# Mutating a minibinder against a Streptomyces DUF3846 protein

The site on this DUF3846 domain-containing protein from Streptomyces klenkii poses a mixed chemical problem. It offers nonpolar side chains that can be buried, strand backbone that needs hydrogen-bond partners, and charged loops that interact well with water already. The binder, an 86-residue miniprotein, has to accommodate all of these in a single pose.

Target sequence: MSPLTWGFVLTGGSIGSNVVLVGTGKAPPPGPANQVRSPTNRKRLMTNRILGAVVIPADANRLITLDAIPAPSASAEWLRGKVGGPLELLRLSGERDMWLHGEGKIANLPVNMGATGLALLNGIADVIHGDVVLTGHDGPETVGMTGLQIQRTHAELTLPFRVLFL

Starting binder sequence: LRGALLGAFYAANENNLDADAVQTFETPEGTVEFTPAAADDDEVEFDVTFTDPNGNTVTARLTLRYLGDDDDDDDDEEVAASFTVL

Predicted starting complex, target first:
Amino acid sequence: MSPLTWGFVLTGGSIGSNVVLVGTGKAPPPGPANQVRSPTNRKRLMTNRILGAVVIPADANRLITLDAIPAPSASAEWLRGKVGGPLELLRLSGERDMWLHGEGKIANLPVNMGATGLALLNGIADVIHGDVVLTGHDGPETVGMTGLQIQRTHAELTLPFRVLFL
Amino acid sequence: LRGALLGAFYAANENNLDADAVQTFETPEGTVEFTPAAADDDEVEFDVTFTDPNGNTVTARLTLRYLGDDDDDDDDEEVAASFTVL
């Protein structure tokens, strides 16, 4: 019951009154009251606190994507579903974790050229097989990568991949 | 084209995406257009169209879901970002 913990309604004097925000004709953009209810009022839509898991399919015709990783209690099962088998972890620089099929070579999973290049750029001379997922961590918990981690991953997949394989 | 969605994410992150206007950004990998779609108290969605230099296109939905630290004095709110390929 305390909007007070938000701090916004309780600086109360800043906009004068809550009543003002209800008065007009539904055109949200024209008024300052619109800021209070607009999604853009939360903060810049893109921030360093973005959390997303990067999924790199082995099939080069499939897109590299972002997925929302589930709660830590469900993350391992979710990861197993994504890679299609038992998990193996390779640690990349920048607190990034690459999850892959632990038996991908034996299972004849296809080579993942993107993941292979990424591993090489991070000091791991191994050929990666199968779909992979990149995550971050928060202590022992697996979480989505931050915006900075995602940006670094994009740069490594785009710039070094082009240079290395041209 | 494989990294088109990460390129689109990078463009959105670099150029301060606006939730109520159609915005187009040029990237080294191609052109990306963000069209506002749904907006909710916890979630903002965009239709994303990426066009590479060869004219190939990718369409997806970017979803930004705010993870609920609603402290008003801080801009560092956590946001889960995901794409849904259309």

The starting binder lays its first helix against the target's nonpolar residues and pairs its last strand with the target's backbone. Every structure and binding effect described here is computed, not measured. Each mutant is built on the running best and compared with it.

## 1. N16G + A19P + Q23E

Computationally, the binder carrying N16G + A19P + Q23E binds favorably compared with the starting design, and it becomes the running best.

Binder loop residues Asn16 and Ala19 only graze the target, and Gln23, in the first strand, has no lasting contact. In the mutant's shifted pose, Gly16 hydrogen-bonds through its backbone to target Arg44, Pro19 packs against target Leu45, and Glu23 forms a salt bridge with Arg44. Binder Asn15 also gains a backbone hydrogen bond to Arg44, Leu17 pairs with the backbone of target Leu45, and Val79 meets target Ile50.

Glycine permits unusual backbone angles, proline stiffens a loop, and glutamate complements arginine's charge. Together they plausibly fit the binder to this target loop, though their shares cannot be separated.

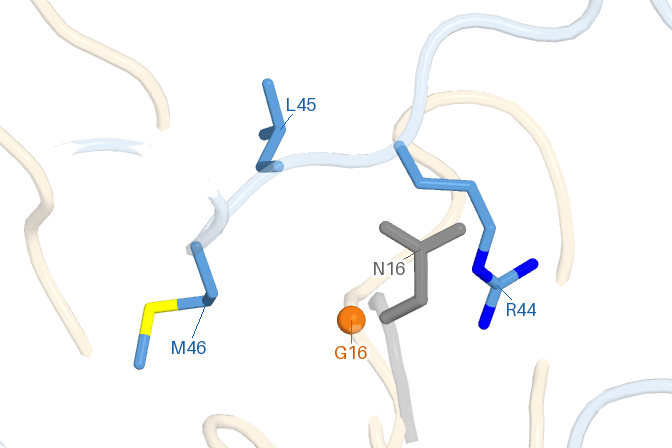
N16G near target Arg44, Leu45 and Met46, with the old binder laid onto the new pose, the old side chain gray, the new one orange and target residues blue. These views use one predicted model apiece and draw its polar contacts as dashes; the text goes by what most predictions agree on, which may be fewer bonds.

## 2. E78D

With E78D in place, the binder is predicted to outperform the running best, so the mutation is carried forward.

Glu78, in the loop before the binder's last strand, forms a salt bridge with target Arg49 and packs against both Arg49 and Leu51. Asp78 keeps the bridge and the Leu51 contact with a side chain one carbon shorter. Since it adds no contact, the benefit may come from holding the same charge pair with less flexibility.

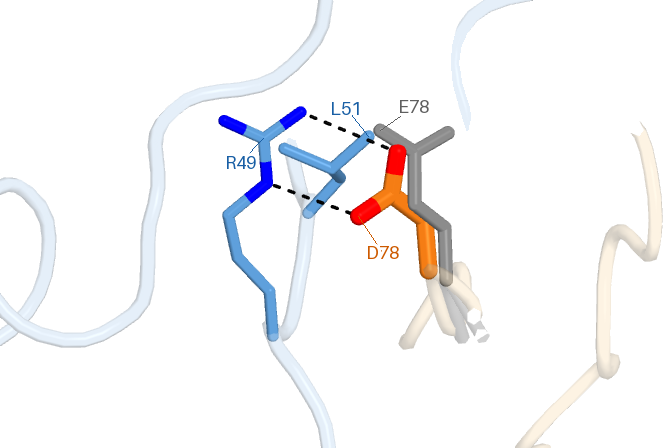
E78D beside target Arg49 and Leu51.

## 3. F25D + S82K

The predicted effect of F25D + S82K is strongly unfavorable for binding, and the running best stays.

Binder Phe25, in the first strand, only brushes target Arg44, while Ser82, in the last strand, rests against target Asp67. Both new charges look complementary on paper, yet the mutant yields no reliable pose. Replacing an aromatic ring with aspartate may destabilize the binder's sheet, or lysine may be too long for its site.

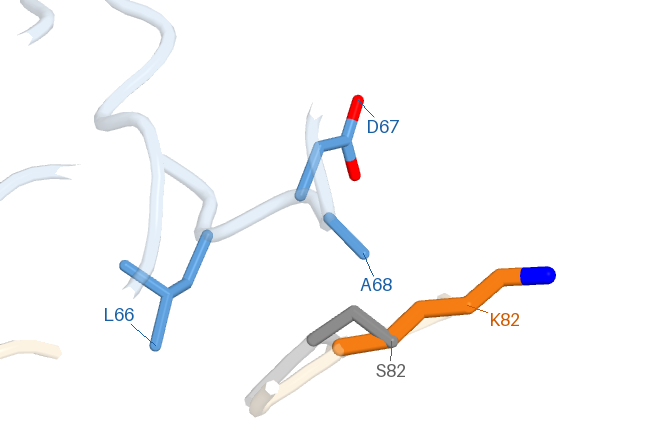
S82K near target Leu66, Asp67 and Ala68, with the mutant laid onto the earlier design's pose.

## 4. F9Y

Basically, F9Y pushes predicted binding sharply downward, and it is dropped.

Phe9, on the binder's first helix, nestles among target Met46, Ile50, Leu66, Gly147 and Ile150. Tyr9 adds a hydrogen bond to the Gly147 backbone but loses Met46. Binder Glu77 and Val79 also lose contact with target Asn48. This largely nonpolar pocket seems to accommodate the extra hydroxyl only at the expense of the surrounding fit, so a new hydrogen bond need not be a net gain.

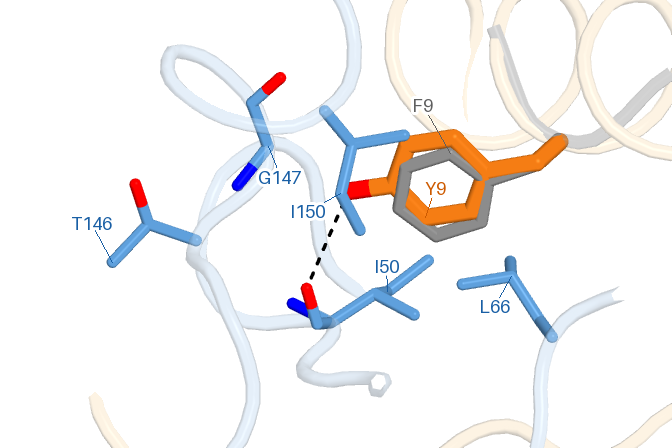
F9Y among target Ile50, Leu66, Gly147 and Ile150, with the old binder laid onto the new pose.

## 5. G3L + L6Q + F9M

In the computation, the binder carrying G3L + L6Q + F9M compares very unfavorably with the running best and is set aside.

Binder Gly3 lies just within reach of target His154, and Leu6, on the first helix, packs against target Val54, Ile64 and His154. No dependable pose emerges for the mutant. Glutamine brings a polar amide to a greasy patch, and methionine replaces the flat Phe9 ring with a flexible chain. Either could loosen the helix's hold, and the added bulk at position 3 may contribute.

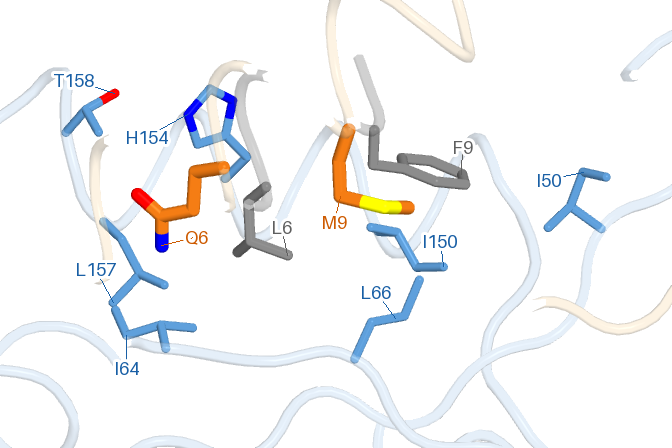
F9M and L6Q near target Ile50, Ile64, Leu66, Ile150 and His154, with the mutant laid onto the earlier design's pose.

## 6. E23Q + S82E

With E23Q + S82E in place, the modelled binder underperforms the running best by a wide margin, and neither mutation is kept.

Returning binder position 23 to glutamine removes the salt bridge with target Arg44. The pose shifts, and binder Asn15 and Gly16 lose their backbone hydrogen bonds to that arginine too. Glu82 touches target Ala68 as well as Asp67, and binder Asn13 picks up target Met46, but these gains do not compensate.

Glu23 may therefore organize the contacts around Arg44. However, Glu82 also places like charges together, and long side chains of both signs at position 82 have now appeared in poorly performing mutants.

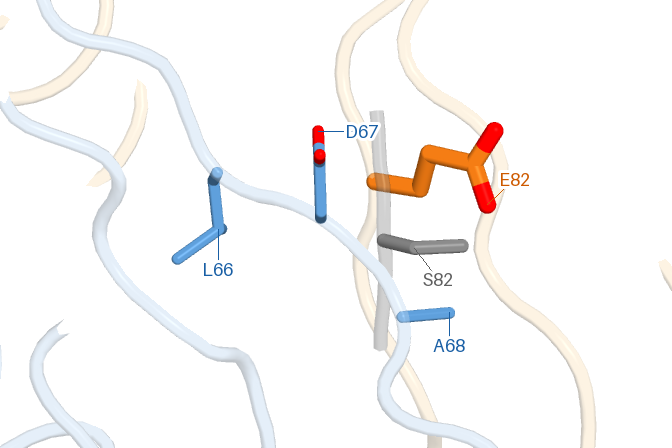
S82E beside target Leu66, Asp67 and Ala68.

## 7. L1I + F25M

For L1I + F25M, the computed effect on binding is highly unfavorable, leaving the running best unchanged.

At the binder's N-terminus, Ile1 skims target Leu63 just as Leu1 does. Met25 gives up the faint contact that Phe25 makes with target Arg44. Such small differences do not explain the drop. Both replacements of Phe25 accompany large losses, which hints at a structural role, but neither is tested alone.

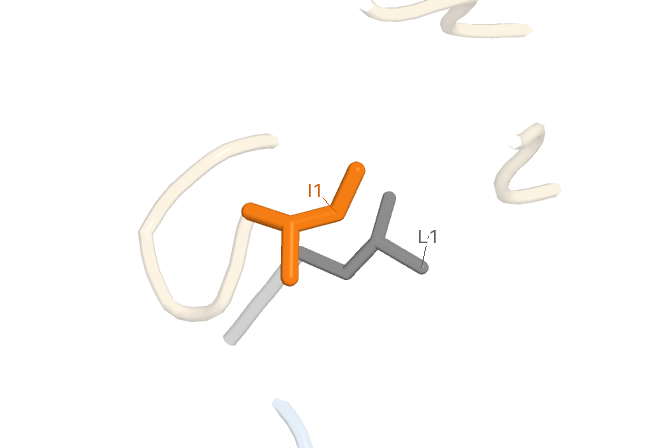
L1I, with no target residue close enough to be drawn.

## 8. Y10L + A12E + D78E

In essence, Y10L + A12E + D78E drives expected binding far downward, and the mutant is discarded.

On the binder's first helix, Tyr10 lies against target Gln151 and Ala12 against target Met46. The mutant cannot be placed on the target with confidence. D78E undoes an earlier gain, but Glu78 has already supported a pose and seems unlikely to explain this alone. Suspicion falls on the helix, where Glu12 would press a larger, charged group against methionine.

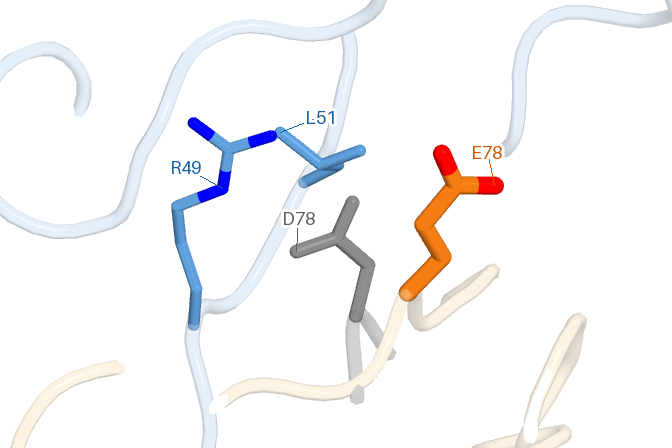
D78E near target Arg49 and Leu51, with the mutant laid onto the earlier design's pose.

## 9. N15Y

Computationally, the binder carrying N15Y binds unfavorably compared with the running best, so Asn15 stays.

Asn15, at the end of the binder's first helix, makes a backbone hydrogen bond to target Arg44. Tyr15 instead packs against target Gly23. The pose shifts, and binder Glu77 and Val79 let go of target Asn48. The large ring appears to find a new surface at the cost of established contacts.

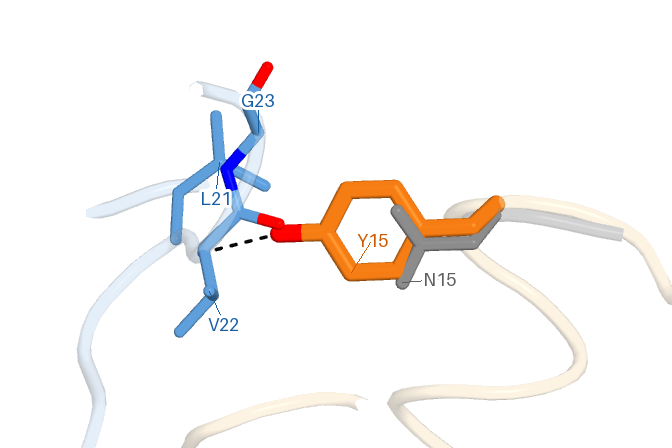
N15Y near target Leu21, Val22 and Gly23, with the old binder laid onto the new pose.

## 10. R2Y + D78Y + V79L

With R2Y + D78Y + V79L in place, the binder is predicted to fall far short of the running best, which is retained.

Binder Arg2 hydrogen-bonds to the backbones of target Pro57 and Arg62, packs against Ala60 and Ile64, and pairs its own backbone with Ile64. Val79, in the last strand, pairs with target Arg49 and Leu51 while touching Asn48 and Ile50.

The mutant has no convincing pose. Tyrosine cannot reproduce arginine's spread of hydrogen-bond donors or the Asp78 salt bridge, and leucine favors strands less than valine does. Any of these could be responsible.

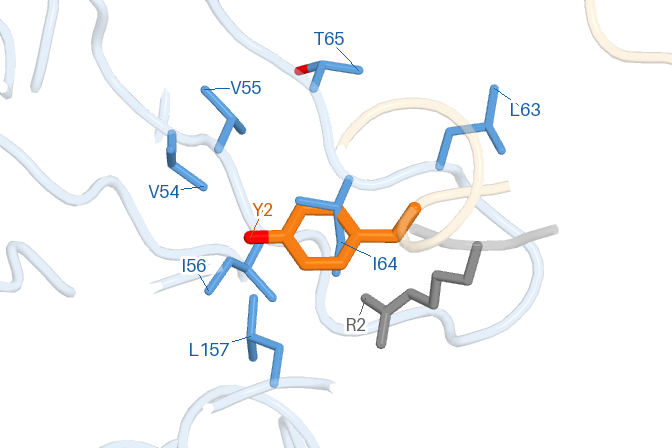
R2Y near target Val54, Ile56, Leu63 and Ile64, with the mutant laid onto the earlier design's pose.

## 11. F9L + Y66V + V79E

The modelled effect of F9L + Y66V + V79E is very unfavorable for binding, and nothing is carried forward.

Again, no trustworthy pose is found. Leucine probably underfills the pocket that holds binder Phe9, and Glu79 would put a charge beside target Ile50. Tyr66, in the binder's fourth strand, has only glancing contact with target Leu45 and Asn48, though shrinking it could affect the binder's own packing.

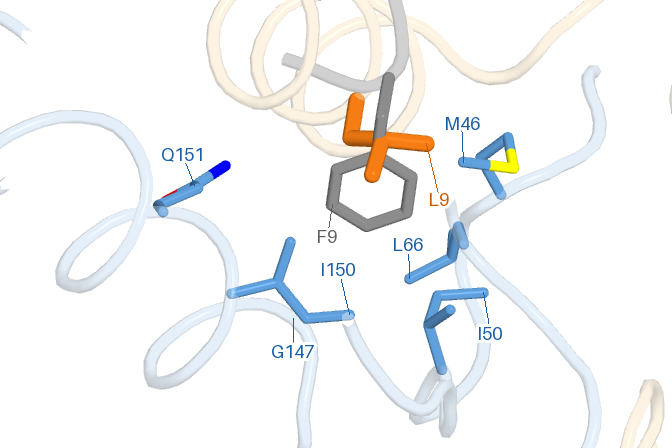
F9L among target Met46, Ile50, Leu66 and Ile150, with the mutant laid onto the earlier design's pose.

## 12. L5E + A12V + F83Y

Put simply, L5E + A12V + F83Y sends predicted binding steeply downward, so the running best holds.

Leu5, on the binder's first helix, lightly touches target Leu63, Ile64 and Thr65. Phe83, in the last strand, both packs against target Leu66 and pairs with its backbone. The mutant's placement is too uncertain to read contacts from. Glu5 and Tyr83 add polarity near nonpolar residues, while valine is bulkier than Ala12 and less suited to a helix, so there are several plausible causes.

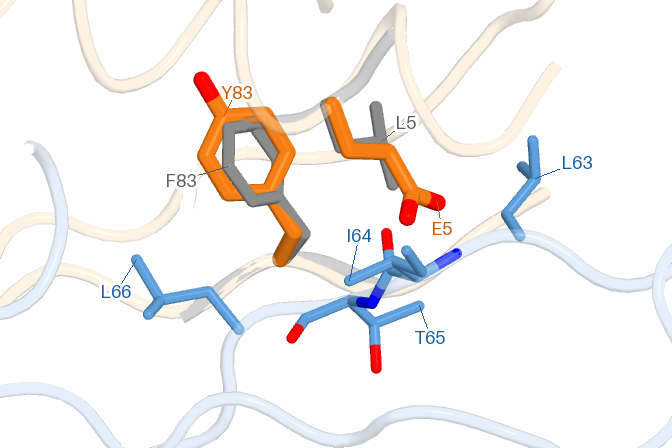
F83Y and L5E near target Leu63, Ile64, Thr65 and Leu66, with the mutant laid onto the earlier design's pose.

## 13. G3N + E77R

In the computation, the binder carrying G3N + E77R compares favorably with the running best and takes its place.

Where binder Gly3 merely grazes target His154, Asn3 packs against target Thr158. In the loop before the last strand, Arg77 keeps the backbone hydrogen bond that Glu77 makes to target Asn48, and neighboring Asp78 gains packing against target Arg49.

Asparagine extends the interface with a modest polar side chain, and arginine may ease repulsion within the binder's very acidic loop. Either mutation, or both, could account for the gain.

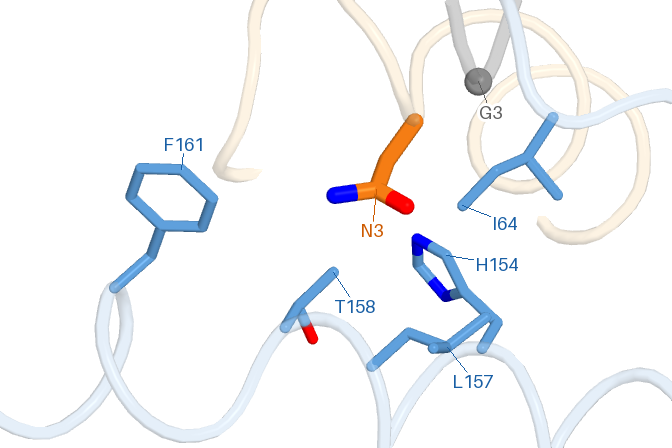
G3N near target His154, Leu157 and Thr158.

## 14. N13D

With N13D in place, the binder roughly matches the running best in the prediction, and the mutation is not adopted.

Asn13, on the binder's first helix, sits at the fringe of target Met46, Ile50, Gly147 and Gln151. Asp13 forms a hydrogen bond to Gln151, but binder Glu14 loses its own bond to that residue. One partner seems simply to replace another.

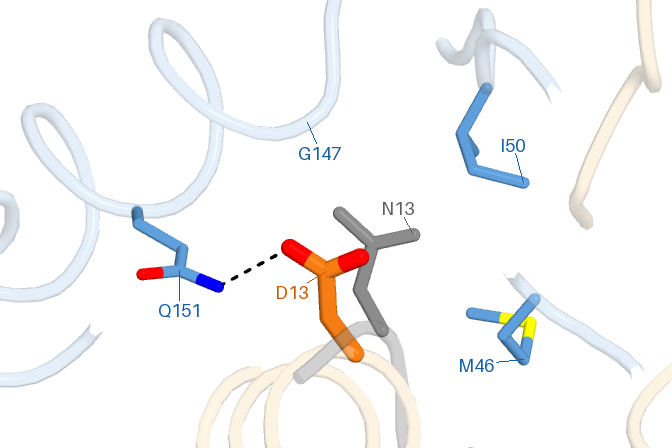
N13D near target Met46, Ile50, Gly147 and Gln151.

## 15. E26F + R77N

The expected effect of E26F + R77N is strongly unfavorable for binding, and the running best stands.

Glu26, in the binder's first strand, has no persistent target contact, and Arg77 bonds to target Asn48 through its backbone, as asparagine could in principle. The mutant nevertheless lacks a reliable pose. The contacts do not explain this, although altered charge or an exposed aromatic ring might matter.

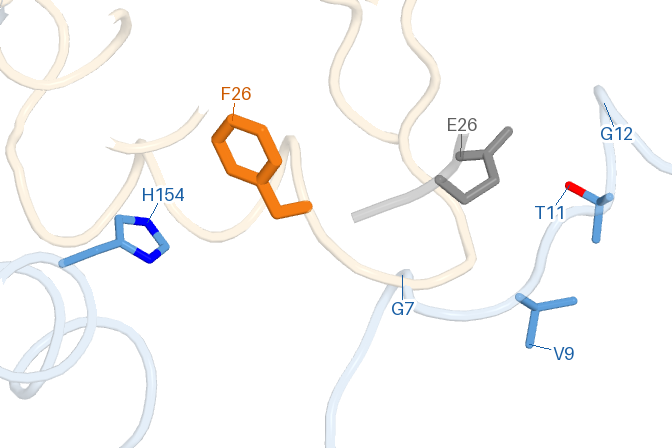
E26F near target Val9, Thr11 and His154, with the mutant laid onto the earlier design's pose.

## 16. Y10L + D71G

Basically, Y10L + D71G moves predicted binding nowhere much, so the running best is kept.

Binder Leu10 packs against target Ile150 and His154 in addition to Gln151, the partner of Tyr10. Loop position 71 makes no lasting target contact as either aspartate or glycine. As the pose shifts, binder Arg2 gains a hydrogen bond to the backbone of target Asp59, while Glu14 loses its bond to Gln151.

These changes appear to cancel. Leucine is tolerated at position 10 here, which makes A12E the stronger suspect in mutant 8.

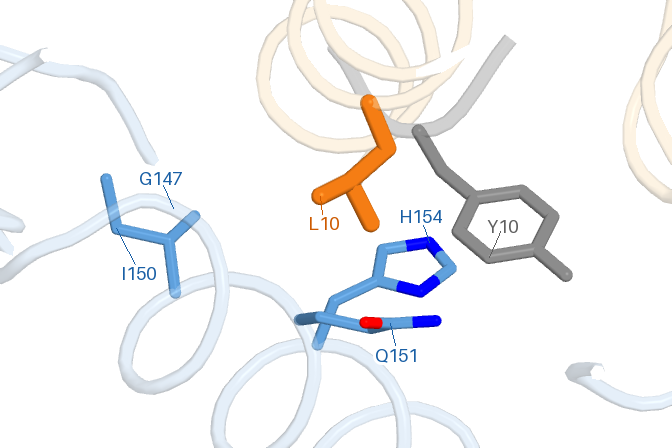
Y10L beside target Ile150, Gln151 and His154.

## 17. F9Y + Y66F + V79I

Computationally, the binder carrying F9Y + Y66F + V79I binds much less favorably than the running best and is not kept.

Binder Phe66 packs against target Leu45, which Tyr66 only brushes. Ile79 preserves the strand pairing and the contact with target Ile50 but no longer packs against Asn48. Tyr9 again loses target Met46, this time without a hydrogen bond to Gly147, and binder Leu17 and Leu64 lose Met46 as well. Given mutant 4, the hydroxyl at position 9 is the likeliest cause.

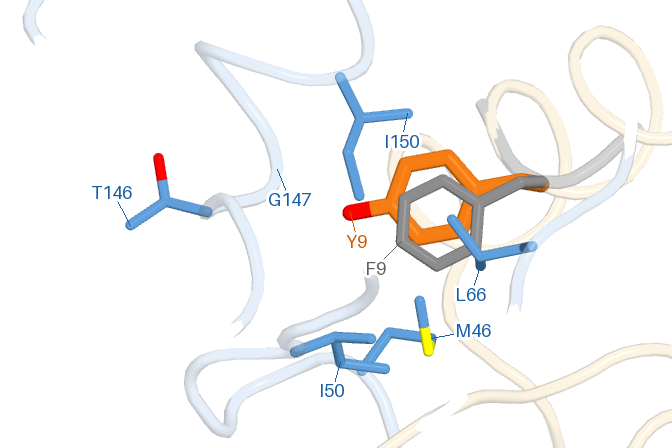
F9Y among target Met46, Ile50, Leu66, Gly147 and Ile150.

## What this target wants from a binder

The best design overall is mutant 13, which carries G3N + N16G + A19P + Q23E + E77R + E78D. It is predicted to bind far better than the starting design, with a confidently modelled interface.

Final binder sequence: LRNALLGAFYAANENGLDPDAVETFETPEGTVEFTPAAADDDEVEFDVTFTDPNGNTVTARLTLRYLGDDDDDDDDRDVAASFTVL

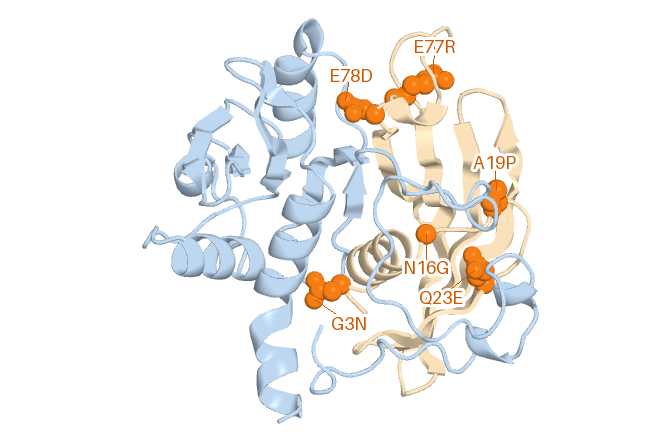
The whole final complex, with the target pale blue, the binder pale orange and the side chains that differ from the start as orange spheres.

The predictions favor a nonpolar center, with binder Phe9 in the pocket formed by target Met46, Ile50, Leu66, Gly147 and Ile150. Leu6, a small Ala12 and Phe83 surround it, and Val79, Ala81 and Phe83 pair with the target's backbone. Of these positions, only 9 is tested alone, so the case for the others rests on contacts and combined mutants.

Around that center, the predictions favor acidic partners for the target's arginines: Glu23 for Arg44 and the short Asp78 for Arg49. Asn15, Gly16, Leu17 and Pro19 fit the target's Arg44–Met46 loop, and Arg2 secures the other end of the site through hydrogen bonds to target backbone. Asn3 and Arg77 help as a pair, while positions 10 and 13 allow some variation.

The clearest things to avoid are a hydroxyl on the ring at position 9 and a bulky aromatic at 15. Less certainly, the predictions disfavor polar groups in the nonpolar center, larger residues at 12, long charged residues at 82 and the loss of Phe25. A new contact is best judged together with the contacts it displaces.